# Designing a nanobody against a Rhizobium WSD1 family O-acyltransferase

The surface this nanobody covers on its target, a WSD1 family O-acyltransferase from Rhizobium, combines helices and loops. Leucines, methionines and aromatic rings make much of it hydrophobic, with charged residues along one stretch.

Target sequence (possibly a single domain): MDEDRFKQNLVKLLQGMILPMPVKPESVERVRAVRDILRRKYKLSRLEASFTAAALFGFLGPYYAIEVCLTSRYDDDLEAPDEQCEPVKVIKRRREQAATLVTLLEISAAEAKEVISRIRPTASNWKPSLRKPKWHGQQTVSVE

Starting nanobody: EVQLVESGGGLVQAGGSLRLSCVASGITLSDRSLAWYRQPPGNERDWVATIMVSLTLYADSVKGRFTVSRDNAKNTLYLQMNSLEPEDTATYYCWDAYRRIWGQGTLVTVSS

Computed backbone of the complex, before any changes:
């Protein structure tokens, strides 16, 4: 995606106020894993992938999700990981994450829902992957 | 408690200039993404500008006329509005992306 088109998509995100509430990522490694999956799948630049990954955690800026992992000064402002939230909150969060992908990457809603259900960016005990979860398919919160 | 308080709105003639301020309390603005939105009378809230640490973005309708900046020492976000037009008439709101908090708004009226 060219830089001007990605910036236009950031503008759409801002106009629609499309973002999940901020969540403290489990680790720097998780943020990087999510970023790298998106970068490879959608052939994004490192900056575009960093913006997109941070946005899935609720942050506007390519490095804020990693910065939050490295400091505690923001902790009071942040929501808990998926496993520590009520199911209805996780459903809403995943909808917003899917909408973020639709807006930034210009992919279909169906594809965005599928990607979010598989990588689960804001989980704490789930390895990010595009592979379908085995035993967790029926337990996976739908982004509908 | 986190609060955002806008000020600097008023009546101005077309072609004029105005500077809006948004003072934050309960949060530090220096490392946050912050935005200005506006709501014209009888219309929906529109995005105006966003400042991030490494990137500043403007709506096409204000690009070249409006400038967003921040003063970390005063914990204040600014919107400098030049070459104002009647269609810029709106209530202007400051927004913090982290807490999803709005200020109360400040009214700008641009007369012809």
């Amino acid at each position: 995606m060219d830089e001007d088109r990605f910036k236009q998509n950031l503008v759409k995100l801002l106009q629609g106020m499309i973002l999940p509430m901020p969540v403290k990522p489990e680790s720097v490694e998780r943020v990087r894993a999510v970023r790298d999956i998106l970068r490879r799948k959608y052939k994004l630049s490192r900056l575009e992938a960093s913006f997109t990954a941070a946005a899935l955690f609720g942050f506007l800026g390519p490095y804020y999700a990693i910065e939050v992992c490295l400091t505690s000064r923001y902790d009071d402002d942040l929501e808990a990981p998926d496993e520590q939230c009520e199911p209805v909150k996780v459903i809403k969060r995943r909808r917003e994450q899917a909408a973020t992908l639709v807006t930034l990457l210009e992919i279909s809603a169906a594809e965005a829902k599928e990607v979010i259900s598989r990588i689960r960016p804001t989980a704490s005990n789930w390895k990010p992957s595009l592979r379908k979860p085995k035993w967790h398919g029926q337990q996976t919160v739908s982004v509908e | 408690e986190v609060q955002l308080v806008e000020s600097g709105g008023g009546l101005v003639q077309a072609g004029g200039s105005l500077r809006l301020s948004c003072v934050a309390s309960g949060i530090t603005l220096s490392d946050r993404s912050l935005a200005w939105y506006r709501q014209p009378p009888g219309n929906e809230r529109d995005w105006v500008a966003t400042i991030m640490v490494s990137l500043t973005l403007y709506a096409d309708s204000v690009k070249g006329r409006f400038t967003v900046s921040r003063d970390n020492a005063k914990n204040t976000l600014y919107l400098q509005m030049n070459s104002l037009e009647p269609e810029d008439t709106a209530t202007y709101y400051c927004w913090d992306a982290y807490r999803r908090i709005w200020g109360q708004g400040t009214l700008v009226t641009v007369s012809s």

Numbering is sequential along each chain, without an antibody numbering scheme. All structures, and all judgments that binding rises, falls or holds, are computed rather than measured. Each mutant is built on and compared with the current lead, initially the starting nanobody.

## Mutant 1

Problem: What is the likely effect of R32I+T50N?

Solution: Likely a large loss in binding. In the lead, CDR1's Arg32 forms a salt bridge with target Asp77, and CDR2's Thr50 rests against target Leu14. The mutant removes that charge and sets a polar amide by the leucine, but it cannot be placed reliably, so the cause stays open.

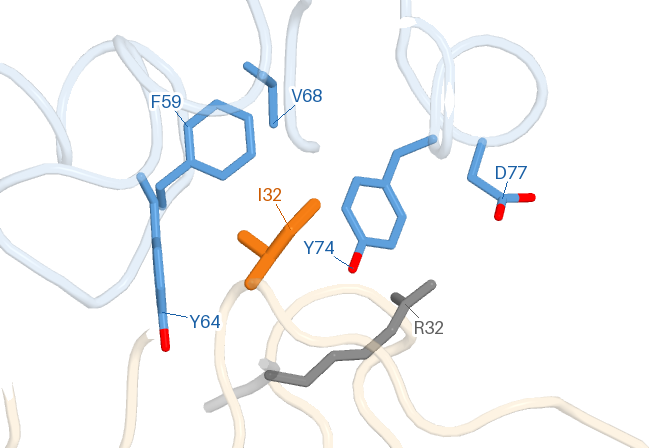
R32I near target Tyr74 and Asp77, with the old side chain gray, the new one orange and target residues blue. Only one of the repeated predictions is pictured each time, with dashes for its possible hydrogen bonds; the text counts only contacts that most of the models share.

## Mutant 2

Problem: What is the predicted binding consequence of D31V+S33F?

Solution: Decline, and a steep one. In CDR1, Val31 still touches target Tyr74 but lacks Asp31's salt bridge to target Arg73. Phe33 lies against target Leu19, Leu60 and Tyr64, giving up Ser33's hydrogen bond to the Leu60 backbone. Added hydrophobic contact apparently cannot replace these polar links.

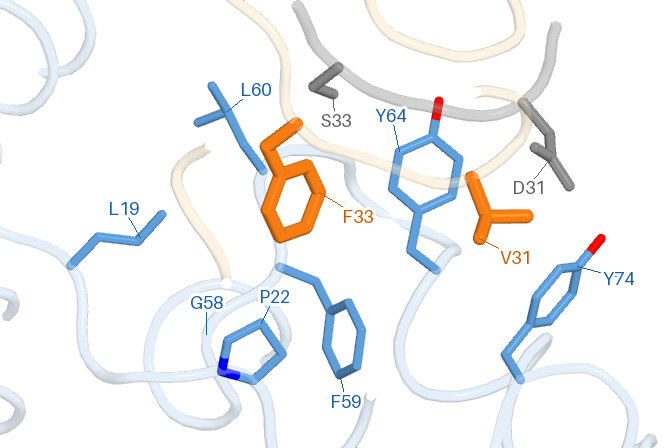
S33F and D31V near target Leu19, Leu60, Tyr64 and Tyr74.

## Mutant 3

Problem: What verdict would you give R99K+R100Q?

Solution: Neutral; predicted binding is about flat, and the lead stays. In CDR3, Lys99 preserves the salt bridge to target Asp77. Arg100 hydrogen-bonds to the target backbone at Leu19 and Pro20, and Gln100 does so at Pro20 and Gly58. Each substitute seems able to do its predecessor's job.

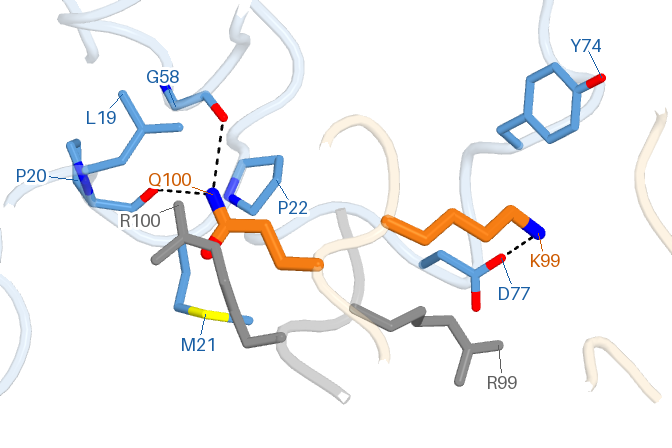
R100Q and R99K near target Pro20, Gly58 and Asp77.

## Mutant 4

Problem: Is V53Y+L57R likely to strengthen binding?

Solution: No, it probably weakens it greatly. In CDR2, Val53 contacts target Tyr64 and Leu57 contacts target Leu10. A bulky ring or a charge may suit these hydrophobic contacts poorly, but no dependable model of the complex emerges to show it.

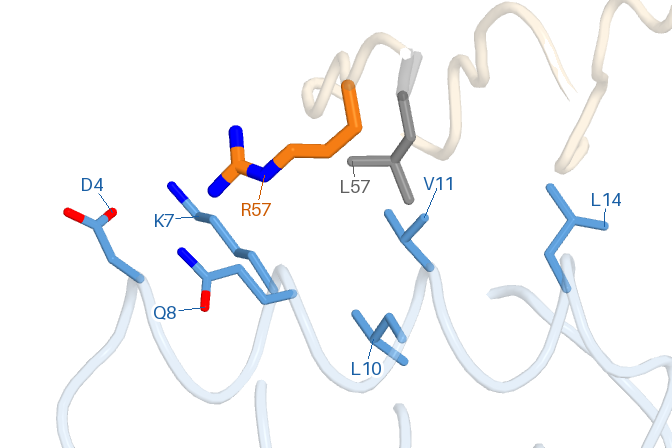
L57R near target Lys7, Leu10 and Val11.

## Mutant 5

Problem: Is R32V+Y98I predicted to bind more strongly than the current lead?

Solution: Yes, and it becomes the lead. Val32 trades the salt bridge with target Asp77 for packing on target Tyr74 and a backbone hydrogen bond to target Tyr64. CDR3's Ile98 keeps the tyrosine's contacts with target Phe59 and Tyr74, though not Tyr64. Framework Asp46 and Trp47 gain hydrogen bonds to target Gln15. Compact hydrophobic side chains may fit these rings well, though neither change is tested alone.

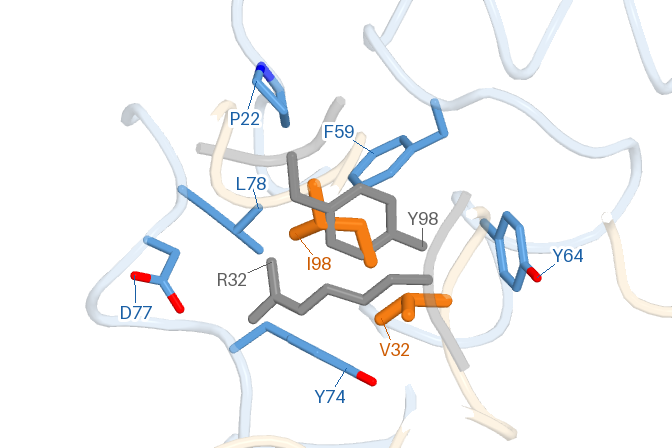
Y98I and R32V near target Phe59, Tyr64 and Tyr74.

## Mutant 6

Problem: Should D31T+R99Q be considered a gain-of-binding variant?

Solution: No, it is predicted to lose much binding. Thr31 makes no lasting contact where Asp31 paired with target Arg73, and Gln99 only grazes target Asp77, Arg99's partner. Neutral side chains cannot form salt bridges, which plausibly explains the drop.

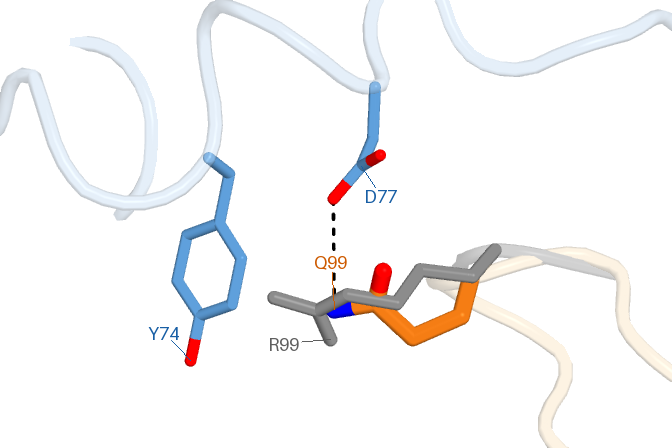
R99Q near target Tyr74 and Asp77.

## Mutant 7

Problem: What is D31R+V53I likely to do to binding?

Solution: Likely lower it sharply. Ile53 touches target Tyr64 just as valine does. Reversing the charge at binder position 31 exchanges target Arg73 for target Glu67 as the partner, and the framework's hydrogen bonds to target Gln15 disappear. One salt bridge need not be worth another.

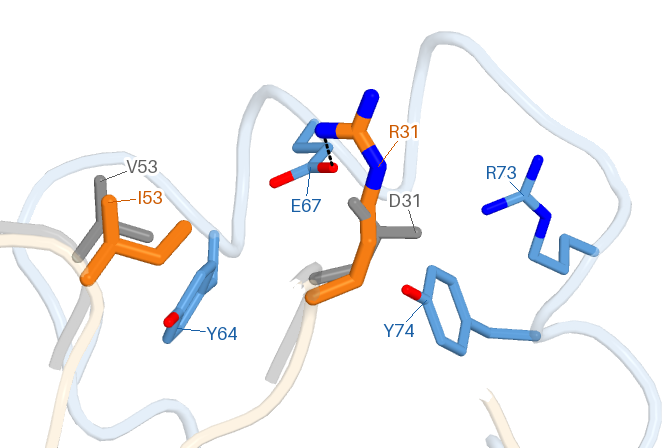
D31R and V53I near target Tyr64, Glu67 and Arg73.

## Mutant 8

Problem: Which word describes the expected binding consequence of D31Q+W95I?

Solution: Decline, by a wide margin. Gln31 makes a backbone hydrogen bond to target Tyr64 but loses the pairing with target Arg73. CDR3's Trp95 covers target Met17 and Leu60, whereas the smaller Ile95 scarcely reaches Met17. Lost charge and lost bulk may both contribute.

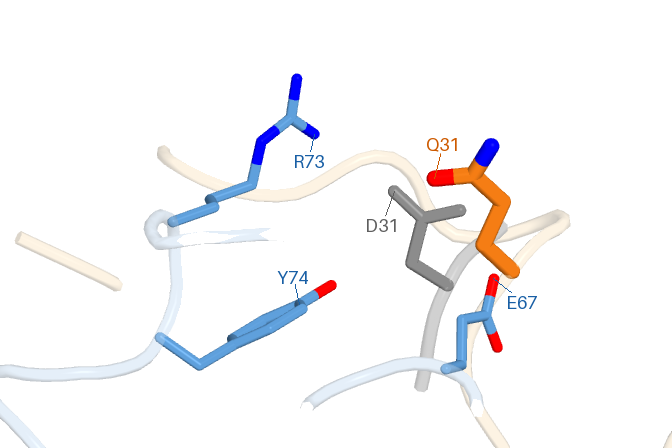
D31Q near target Glu67, Arg73 and Tyr74.

## Mutant 9

Problem: What is your verdict on D31S+I98Y for binding the target?

Solution: Very unfavourable; predicted binding falls. Ser31 merely brushes target Tyr64, with no link to target Arg73. The restored Tyr98 touches target Phe59 but misses target Tyr74, which Ile98 reaches. Both changes appear to loosen the hold around that helix.

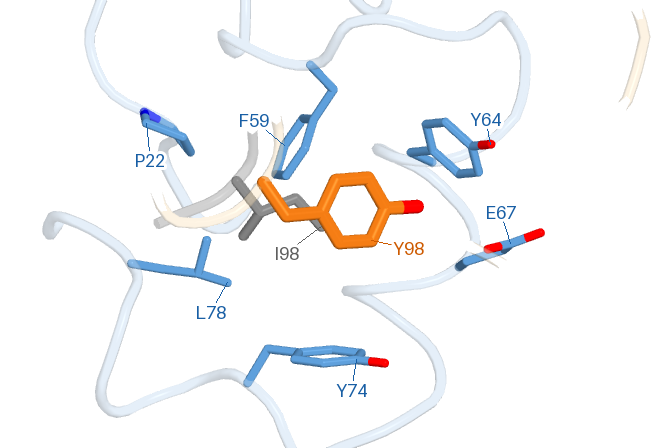
I98Y near target Phe59, Tyr64 and Tyr74.

## Mutant 10

Problem: Is D31W+R100W likely to improve binding?

Solution: No, it probably weakens it severely. Trp31 leaves target Arg73 for target Tyr64. Trp100 spreads over target Met17, Leu19, Met21 and Pro22 but drops Arg100's hydrogen bonds to the target backbone at Pro20 and Gly58. As in mutant 2, packing seems a poor trade for polar contacts.

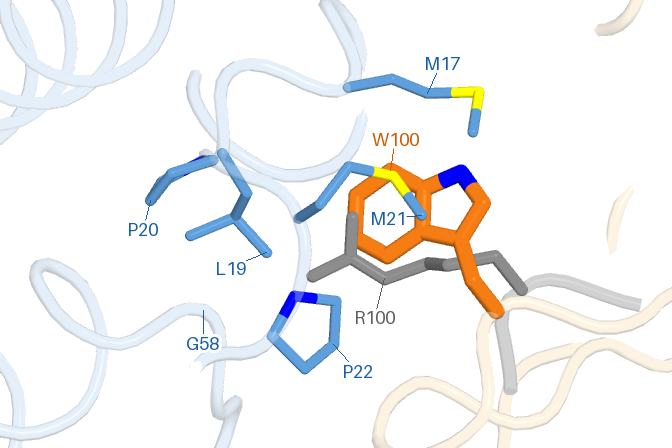
R100W near target Met17, Leu19, Pro20, Met21 and Pro22.

## Mutant 11

Problem: Is S33M+R100M expected to be a stronger binder than the current lead?

Solution: No, far weaker. Ser33 hydrogen-bonds to the target backbone at Leu60, and Arg100 at Pro20 and Gly58. Methionine side chains cannot donate such bonds, a possible cause, though the mutant's placement is too uncertain to inspect.

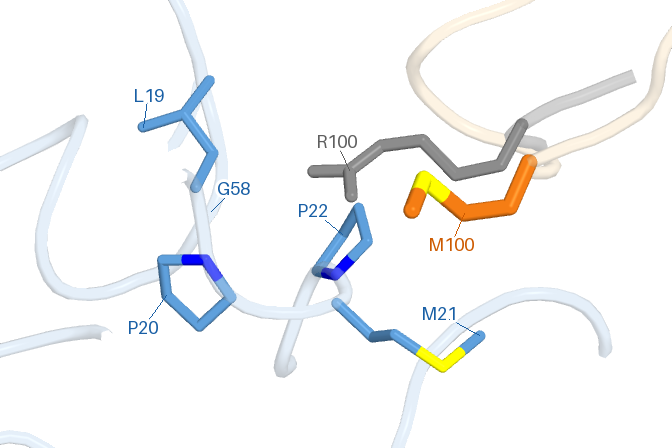
R100M near target Pro20, Met21 and Gly58.

## Mutant 12

Problem: Should V32G+R99K count as a gain-of-binding variant?

Solution: Yes, it gains predicted binding and takes the lead. Lys99 keeps the salt bridge to target Asp77. Gly32 gives up valine's packing on target Tyr74 but retains the backbone bond to target Tyr64. Nearby, binder Leu29, Ser30 and Asp31 gain contacts with target Arg73, Tyr74 and Tyr64, respectively. Glycine's flexibility may let CDR1 settle closer, though the credit cannot be divided.

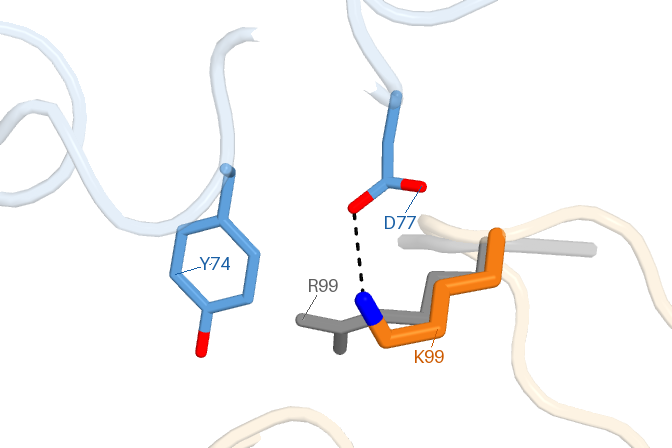
R99K near target Tyr74 and Asp77.

## Mutant 13

Problem: What effect is D31Y+W95Y likely to have?

Solution: Likely a heavy loss in binding. In this lead, Asp31 engages target Tyr64, Arg73 and Tyr74, while Trp95 lies on target Met17. Tyrosine lacks the former's charge and is smaller than the latter, but the predicted complex is too doubtful to say which matters.

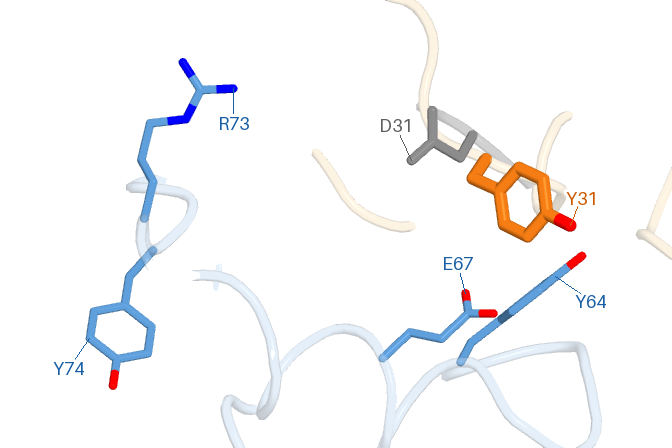
D31Y near target Tyr64, Arg73 and Tyr74.

## Mutant 14

Problem: Describe the modelled binding consequence of T50I+L57P.

Solution: Decline, a large one. Ile50 adds target Leu60 to threonine's contact with target Leu14, but Pro57 loses Leu57's hold on target Leu10. CDR1 also sheds contacts, and Asp31 approaches the like-charged target Glu67. Proline may distort CDR2 and shift the whole fit.

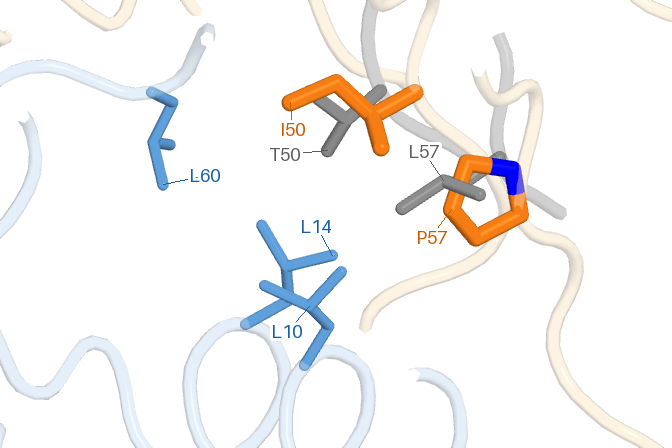
T50I and L57P near target Leu10, Leu14 and Leu60.

## Mutant 15

Problem: What verdict does T28W+W95I deserve?

Solution: Strongly unfavourable; modelled binding goes down. CDR1's Trp28 leans on target Arg73, which threonine hardly reaches, but binder Leu29 and Ser30 lose their contacts. Ile95 again largely lets go of target Met17, suggesting that this position needs tryptophan's broad ring.

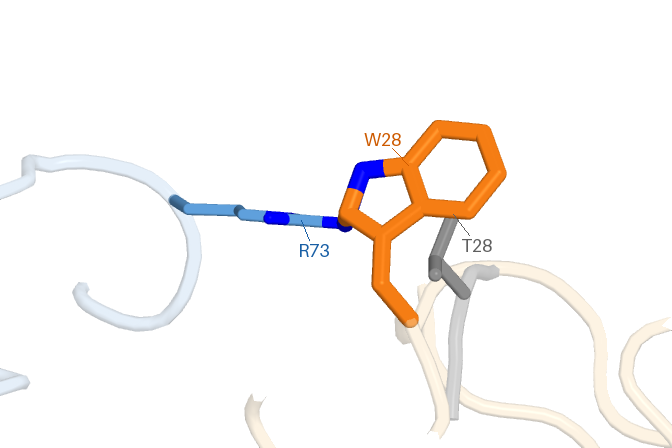
T28W near target Arg73, with the old binder laid onto the new pose.

## Mutant 16

Problem: Is I98T+K99N likely to strengthen binding?

Solution: No, it probably weakens it a great deal. Of Ile98's target partners Phe59, Tyr64 and Tyr74, the smaller, more polar Thr98 keeps only Tyr74. Asn99 loses the salt bridge to target Asp77, echoing Gln99 and suggesting a need for positive charge.

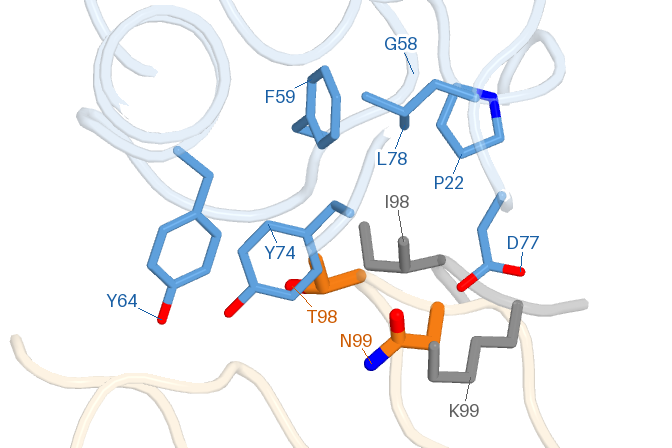
I98T and K99N near target Phe59, Tyr64, Tyr74 and Asp77.

## Mutant 17

Problem: Is G32R+A97N a stronger predicted binder than the current lead?

Solution: Yes, stronger, and it is the new lead. Arg32 returns, replacing glycine's backbone bond to target Tyr64 with packing on target Tyr74, while several neighbouring CDR1 contacts lapse. In CDR3, Ala97 only skims target Pro22, but Asn97 hydrogen-bonds to the target backbone at Gly58 and Leu60 and packs against Phe59 and Leu60. The amide plausibly helps, although it is not tested alone.

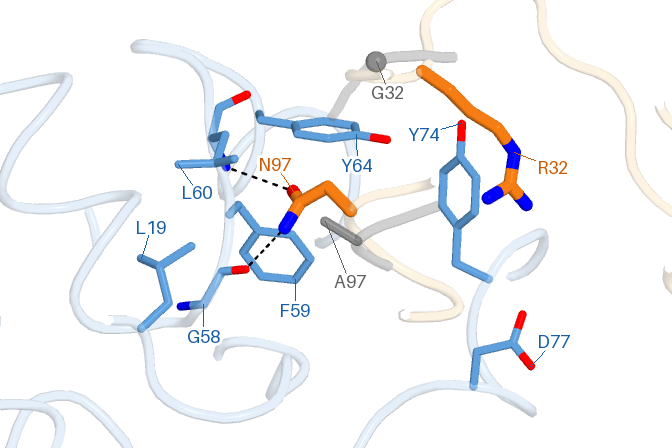
A97N and G32R near target Gly58, Phe59, Leu60 and Tyr74.

## Mutant 18

Problem: Should M52F+N97D be called a gain-of-binding variant?

Solution: No, a large loss of binding is predicted. CDR2's Phe52 touches target Phe51, Leu60 and Gly61, just as methionine does. Asp97 keeps its hold on target Leu60 but loses target Gly58 and Phe59. Aspartate lacks the amide's hydrogen-bond donor, a plausible cause, though the rigid Phe52 may contribute.

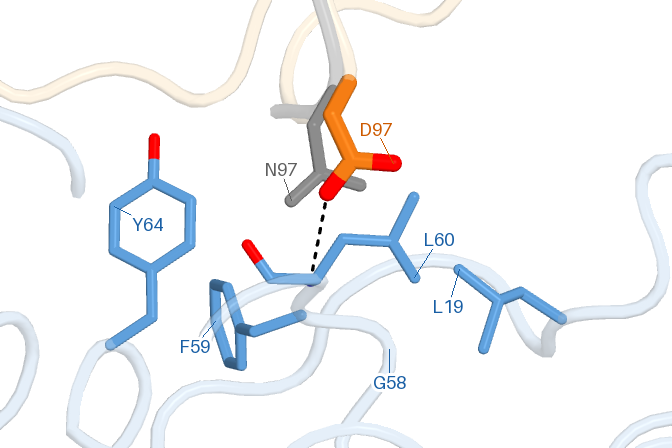
N97D near target Gly58, Phe59 and Leu60.

## What this target wants from a binder

The best design is mutant 17, predicted to bind far better than the start, with a confidently modelled interface. Its net changes are A97N+Y98I+R99K.

Final nanobody: EVQLVESGGGLVQAGGSLRLSCVASGITLSDRSLAWYRQPPGNERDWVATIMVSLTLYADSVKGRFTVSRDNAKNTLYLQMNSLEPEDTATYYCWDNIKRIWGQGTLVTVSS

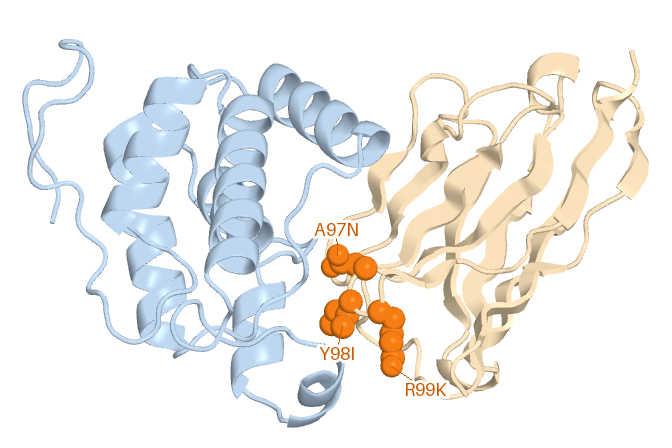
The final complex, with the target pale blue, the binder pale orange and side chains differing from the start as orange spheres.

Changes always come in pairs here, so single-position preferences are inferences. In CDR3, the predictions favor Trp95 over target Met17 and Leu60, Asn97 against the target's Gly58–Leu60 backbone, and hydrophobic Ile98 among target Phe59, Tyr64 and Tyr74. They favor a positive charge at binder position 99 for target Asp77, and a hydrogen-bond donor such as arginine or glutamine at 100.

In CDR1, they favor small, polar Ser33, while position 32 accommodates arginine, valine or glycine. Asp31 is best kept: every mutant replacing it fares much worse, although it is not among the final model's contacts. CDR2's Met52 and Leu57 supply hydrophobic packing on target Phe51 and Leu10, and framework Tyr37, Asp46, Trp47 and Trp102 hold the target's Val11–Met17 stretch.

The predictions argue against trading polar contacts for hydrophobic bulk, shrinking Trp95, neutralizing position 99, or putting arginine or proline at 57.